# Mutating a minibinder against the methyltransferase RlmJ

The target is 23S rRNA (adenine(2030)-N(6))-methyltransferase RlmJ from a Clostridiaceae bacterium.

Target sequence: MPTVIAGKAKSIKLKTLKGLDTRPTAARVKEAVFSSLDSYYLFDWSALMVLDLFAGSGQMAIEALSRGAARAVICDASPQARSVIFDNLTRTRLETSAQVHTVKAARLLARLASQEQRFDLVFIDPPYDRAREMWTELEPLLPPVLNPGAVLVLEQAAGQAFEPNVTELKQFRRCQYGTTVILFLEYSIMGV

Starting binder: GYSIEELETMIEWLREELEEIAEKIAELEASGTMTPELRELYEGLYARIETELEETQIALAAAQ

All structures and binding effects described here are computed, and none has been measured.

## The binder's N-terminus and helix 2

Q: In round 1, what happens on changing the binder's glycine 1 to phenylalanine, leucine 41 to phenylalanine and arginine 48 to alanine?

A: The variant is predicted to bind much more weakly, so the starting binder remains the working design. There, N-terminal Gly1 makes a backbone hydrogen bond with the target's Arg71. On helix 2, Leu41 rests against target Pro79 and Gln80, while Arg48 touches target Phe86 and forms a salt bridge with Asp87. Alanine cannot keep that bridge, but the variant has no reliable placement and the mutations' effects cannot be separated.

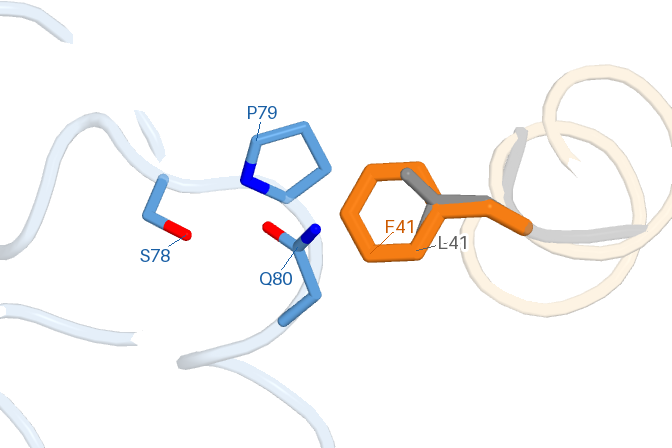
Leucine 41 to phenylalanine, overlaid on the earlier pose near Pro79 and Gln80, with the old side chain gray, the new one orange and the target blue. Only one of the repeated predictions is pictured each time, with dashes for its possible hydrogen bonds; the text goes by what most predictions agree on, which may be fewer bonds.

## Helix 1 beside the target's Arg107 and Arg111

Q: Round 2 changes glutamate 16 to tryptophan, on helix 1. How does it fare?

A: The modelled interface improves greatly, and Trp16 enters the working design. Glu16 forms salt bridges with the target's Arg107 and Arg111, whereas tryptophan lies against both and reaches Val103. A broad aromatic ring can stack with arginine and cover nonpolar surface, which probably outweighs the lost bridges. The binder's Trp13 also gains contact with target Leu108, while its N-terminal end lets go of target Arg71.

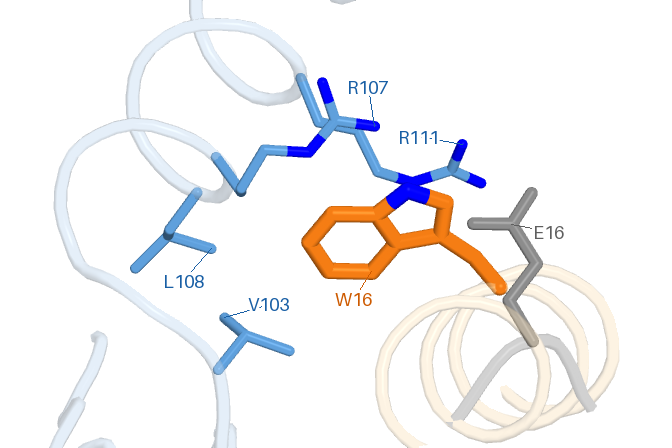
Glutamate 16 to tryptophan, with target Val103, Arg107, Leu108 and Arg111.

Q: What about tryptophan 16 to lysine, in round 3?

A: This is expected to reduce affinity sharply, and Trp16 stays. No dependable pose emerges. Lysine presumably gives up the ring's contact with target Val103 while bringing positive charge toward Arg107 and Arg111.

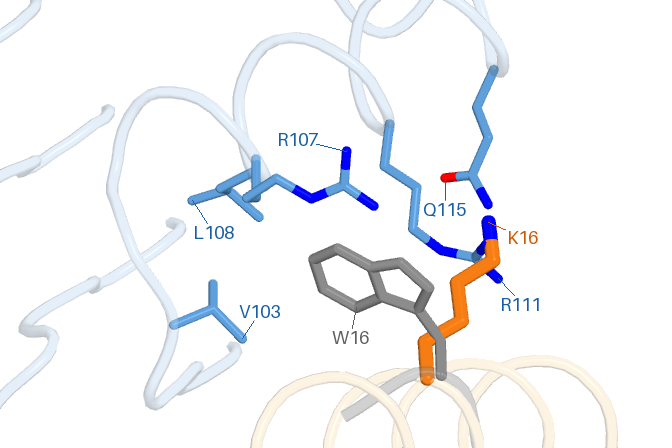
Tryptophan 16 to lysine, overlaid on the earlier pose near target Val103, Arg107 and Arg111.

## Around the target's Arg82 and Pro79

Q: Round 4 takes isoleucine 49 to tryptophan, on helix 2. What follows?

A: The modelled interface deteriorates badly, and the mutation is dropped. Ile49 sits against the target's Arg82. Tryptophan may be too large for that space, although the variant's position is too uncertain to show a clash.

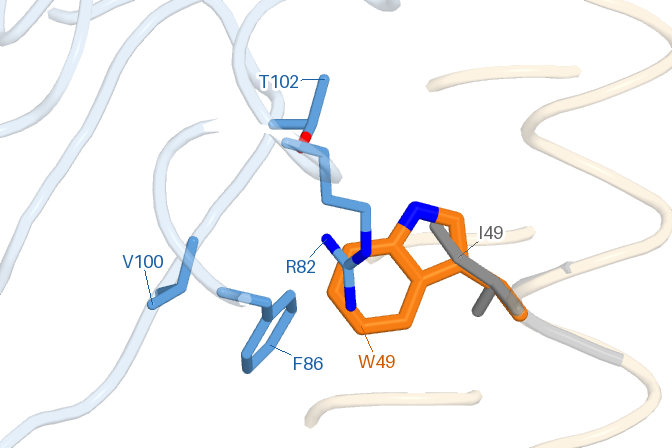
Isoleucine 49 to tryptophan, overlaid on the earlier pose near target Arg82, Phe86 and Thr102.

Q: How does round 5 go, with tryptophan 16 to lysine, glutamate 17 to methionine and isoleucine 49 to histidine?

A: The binder is predicted to bind far more weakly, and nothing is kept. In the working design, Glu17 on helix 1 forms a salt bridge with target Arg82 and hydrogen bonds with His101 and the Thr102 backbone. The variant docks differently: Met17 and His49 meet the target's Ser39, and Lys16 has no stable partner. Lys16 alone already does badly, so the other mutations are hard to judge.

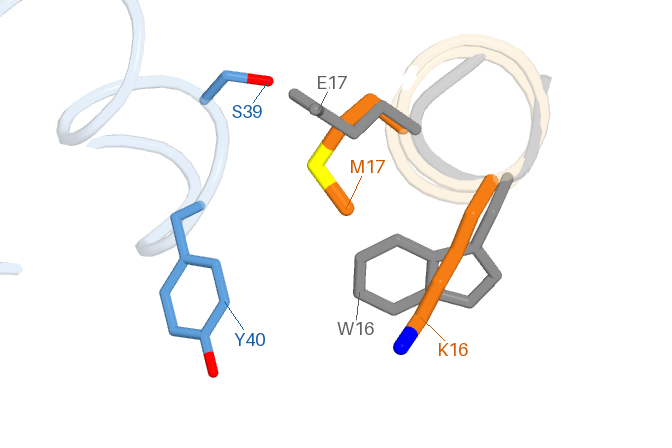
Glutamate 17 to methionine and tryptophan 16 to lysine, with the earlier binder overlaid on the variant's pose near target Ser39 and Tyr40.

Q: What does leucine 41 to tyrosine do in round 6?

A: A large drop in affinity is expected, so Leu41 remains. Leucine fits against the target's Pro79 and Gln80, while the tyrosine variant cannot be placed with confidence. A long, rigid ring may be too bulky here.

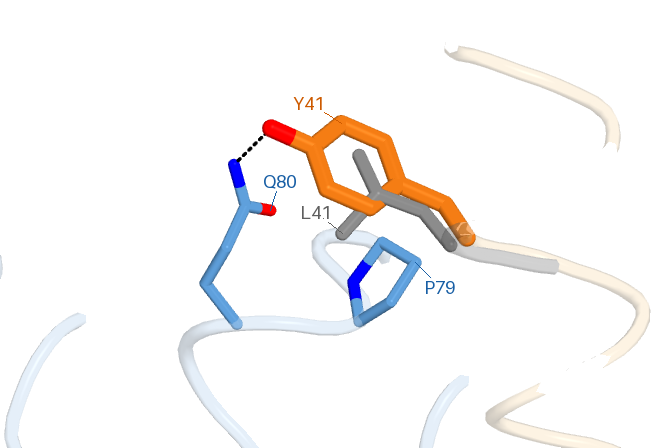
Leucine 41 to tyrosine, beside target Pro79 and Gln80.

Q: Round 7 combines glutamate 20 to proline, leucine 45 to threonine and glutamate 52 to tryptophan. What is the result?

A: The modelled interface deteriorates severely, with no clear pose, and the set is discarded. Glu20 on helix 1 touches target Val103 and pairs with Arg107. On helix 2, Leu45 nestles against target Pro79, Arg82 and Thr102, and Glu52 pairs with Arg82. Lost salt bridges, reduced nonpolar contact and a helix-disrupting proline could each contribute.

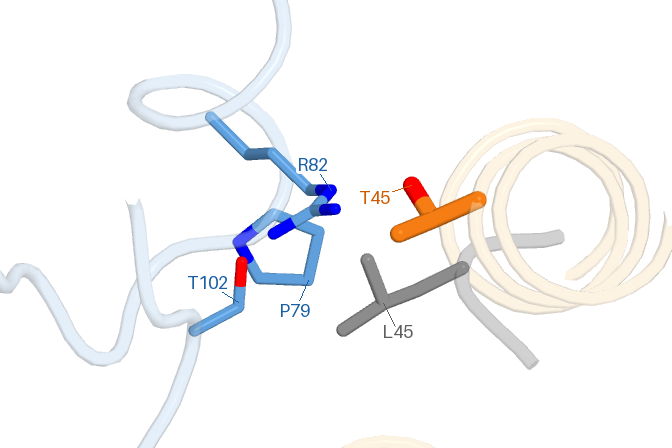
Leucine 45 to threonine, among target Pro79, Arg82 and Thr102.

## The acidic residues of helix 1

Q: In round 8, what comes of glutamate 17 to arginine, glutamate 20 to aspartate and leucine 41 to methionine?

A: Predicted binding is much weaker, and the working design stands. Aspartate keeps the charge that pairs with target Arg107, and methionine stays nonpolar beside Pro79. Binder Arg17, however, would face the target's Arg82 with a like charge. That makes it the likeliest cause, though no trustworthy pose confirms this.

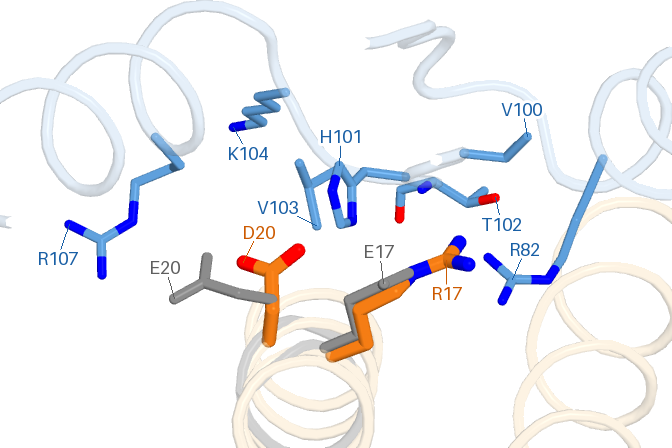
Glutamate 17 to arginine and glutamate 20 to aspartate, overlaid on the earlier pose near target Arg82, His101 and Arg107.

Q: And round 9, with glutamate 17 to arginine, glutamate 23 to phenylalanine and glutamate 27 to arginine?

A: These are expected to reduce affinity greatly and are set aside. The binder's Glu23 and Glu27 only graze target Arg107 and Lys104, respectively, while Glu17 is closely engaged. The pose is unresolved, but stripping acids from a helix that faces basic residues plausibly hurts.

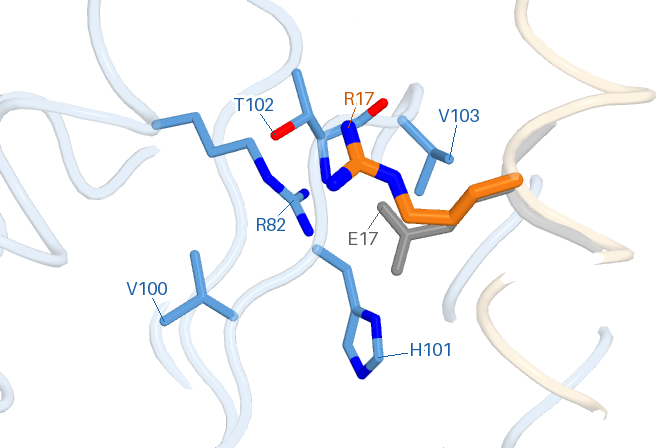
Glutamate 17 to arginine, overlaid on the earlier pose near target Arg82, His101 and Thr102.

Q: Round 10 tries glutamate 12 to aspartate, glutamate 20 to aspartate and leucine 41 to serine. Where does that lead?

A: The modelled interface is about as good as before, and the mutations are not adopted. Binder Asp12 forms a salt bridge with target Arg111, which Glu12 only brushes, and Asp20 retains the contacts with Val103 and Arg107. Ser41 loses target Gln80 and scarcely reaches Pro79. Gains and losses may cancel, but a shorter acid at 20 and a small residue at 41 are tolerated in this combination.

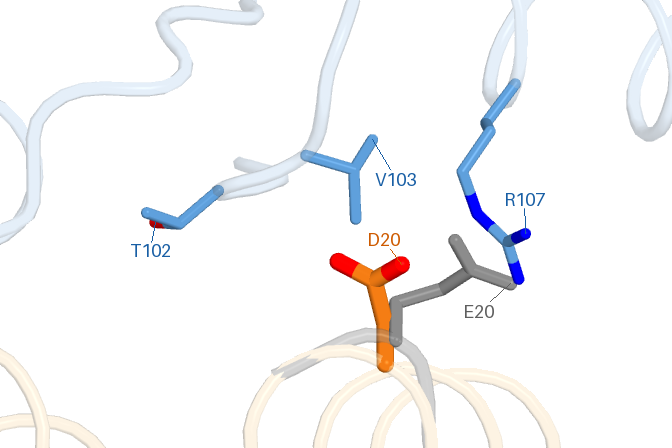
Glutamate 20 to aspartate, with target Thr102, Val103 and Arg107.

## The start of helix 1

Q: What is the effect of glutamate 6 to glutamine, in round 11?

A: The variant is predicted to bind more tightly, and Gln6 joins Trp16 in the working design. Glu6 has had no lasting partner since round 2, whereas glutamine hydrogen bonds to the backbone of the target's Thr96. Its amide can donate a hydrogen bond, which a carboxylate cannot, and that may explain the gain.

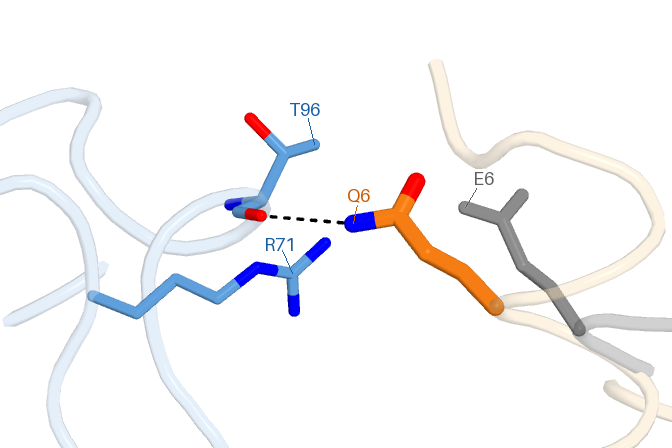
Glutamate 6 to glutamine, near target Arg71 and Thr96.

## The contact faces of both helices

Q: Round 12 brings leucine 45 to methionine, isoleucine 49 to methionine and glutamate 52 to arginine. How does the binder respond?

A: Its modelled interface deteriorates markedly, leaving no convincing pose, and none is retained. Leu45 now touches target Pro79 and Thr102, while Ile49 and Glu52 meet Arg82. Reversing the charge at 52 probably turns attraction into repulsion, though the flexible methionines may also matter.

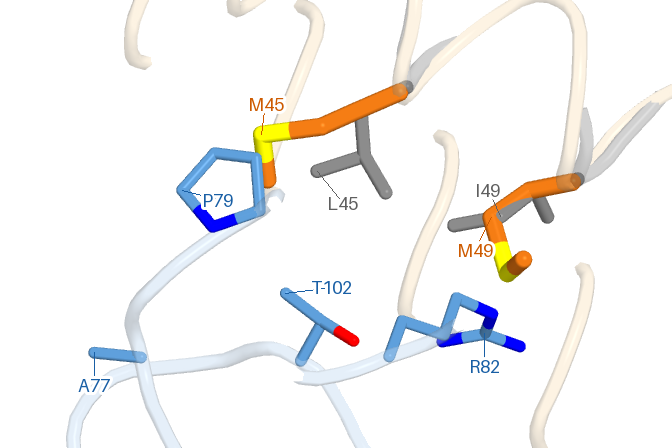
Leucine 45 and isoleucine 49 to methionine, overlaid on the earlier pose near target Pro79, Arg82 and Thr102.

Q: What happens with tryptophan 16 to glutamine, in round 13?

A: Affinity is expected to fall steeply, so Trp16 is kept. The variant finds no well-defined position. Glutamine offers neither a ring nor a negative charge, so it probably holds poorly to the target's Val103, Arg107 and Arg111 patch.

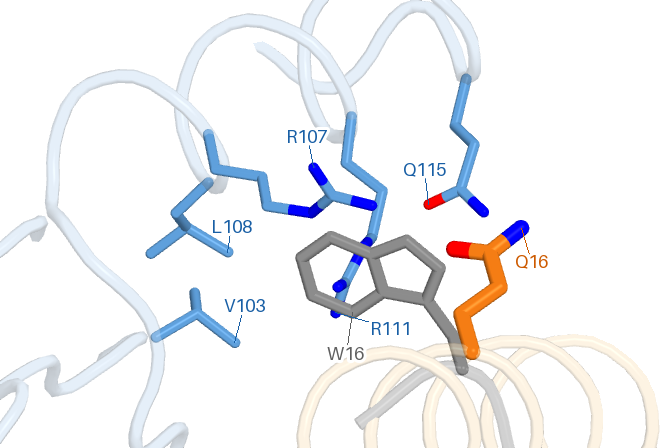
Tryptophan 16 to glutamine, near target Val103, Arg107 and Arg111.

Q: Round 14 makes glutamate 23 to leucine, leucine 41 to asparagine and leucine 45 to methionine. What is the outcome?

A: This binder is predicted to bind much more weakly and goes no further. It loses an acid near target Arg107 and alters both leucines that cover Pro79. Binder Met45 also features in round 12, but without a secure pose or a separate test, its role is unclear.

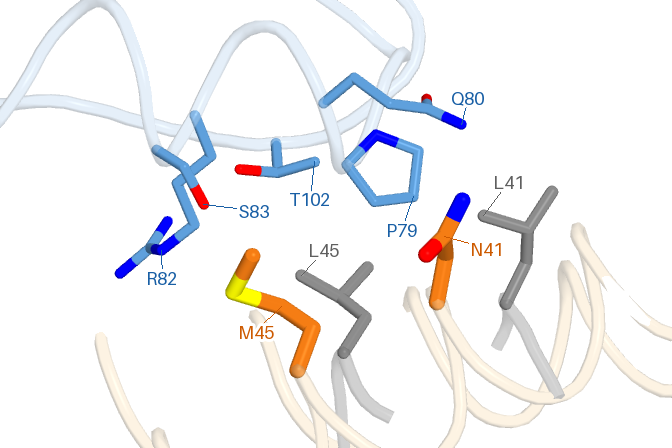
Leucine 45 to methionine and leucine 41 to asparagine, near target Pro79, Gln80 and Thr102.

Q: How do glutamate 20 to histidine, leucine 41 to isoleucine and leucine 45 to lysine perform in round 15?

A: The modelled interface deteriorates considerably, and the working design is unchanged. Histidine removes the acid paired with target Arg107, isoleucine reshapes the contact with Pro79, and lysine puts positive charge near Arg82. Any could contribute, as the docking is too uncertain to tell.

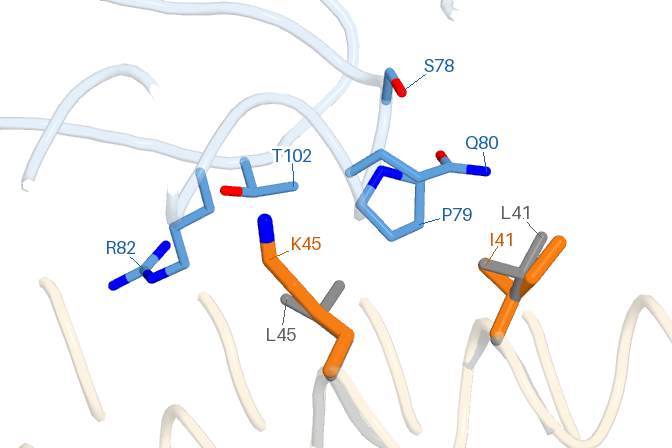
Leucine 45 to lysine and leucine 41 to isoleucine, overlaid on the earlier pose near target Pro79, Gln80 and Arg82.

Q: In round 16, what follows from leucine 14 to arginine, tryptophan 16 to glutamine and glutamate 54 to arginine?

A: Together they are expected to enhance affinity, and all are carried forward. The binder shifts, and Gln16 hydrogen bonds to target Gln99, away from the patch that Trp16 covered. Binder Tyr2 gains a hydrogen bond to target Glu95, while Gln6 trades its hydrogen bond for close contact with Thr96, joined by Met10. Binder Trp13 leaves target His101 and Leu108.

Since Gln16 alone does badly, one or both arginines must make the difference, perhaps by favoring the shifted pose. Their contacts do not explain it. On helix 1, Leu14 only skims target Arg82, and Arg14 puts a like charge near it. Position 54, on helix 2, has no steady partner before or after.

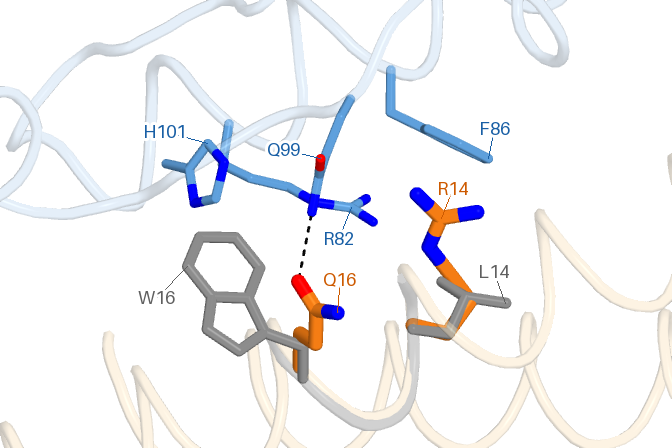
Tryptophan 16 to glutamine and leucine 14 to arginine, with the earlier binder overlaid on the variant's pose near target Arg82, Gln99 and His101.

## What this target wants from a binder

The round 16 design is the best overall, differing from the start at Gln6, Arg14, Gln16 and Arg54. It has a confidently modelled interface and is predicted to bind much more tightly than the starting binder.

Final binder: GYSIEQLETMIEWRRQELEEIAEKIAELEASGTMTPELRELYEGLYARIETELRETQIALAAAQ

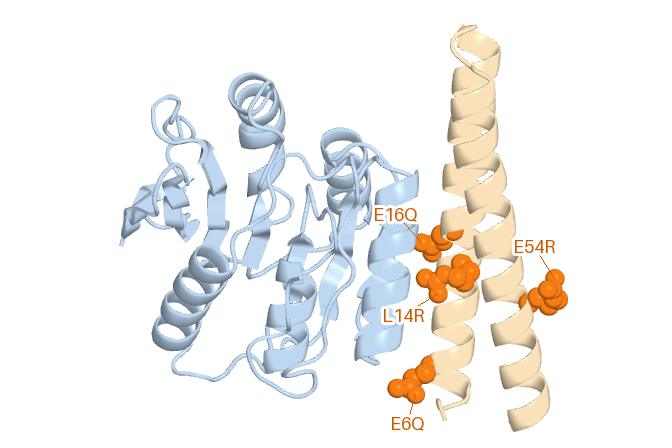
The final complex, with the target pale blue, the binder pale orange and side chains that differ from the start as orange spheres.

The predictions favor acids facing the target's arginines. In the final pose, binder Glu17 and Glu52 pair with target Arg82, Glu20 with Arg111, and Glu23 and Glu27 with Arg107. Every variant that removes one of these acids fares poorly, though always alongside other mutations.

On helix 2, they favor medium-sized nonpolar side chains, with binder Leu41, Leu45 and Ile49 covering the target's Pro79 to Arg82 stretch and Tyr42 also meeting Pro79. On helix 1, they favor glutamine over glutamate at position 6. It joins binder Tyr2, Met10 and Trp13 around target Thr96, with Trp13 also reaching Gln99.

Binder position 16 depends on the pose: tryptophan suits the target's Val103, Arg107 and Arg111 patch, while glutamine is favored only with the round 16 arginines, where it meets Gln99. The predictions argue against lysine at 16, large rings at 41 or 49 and, less certainly, positive charge at 17, 45 or 52.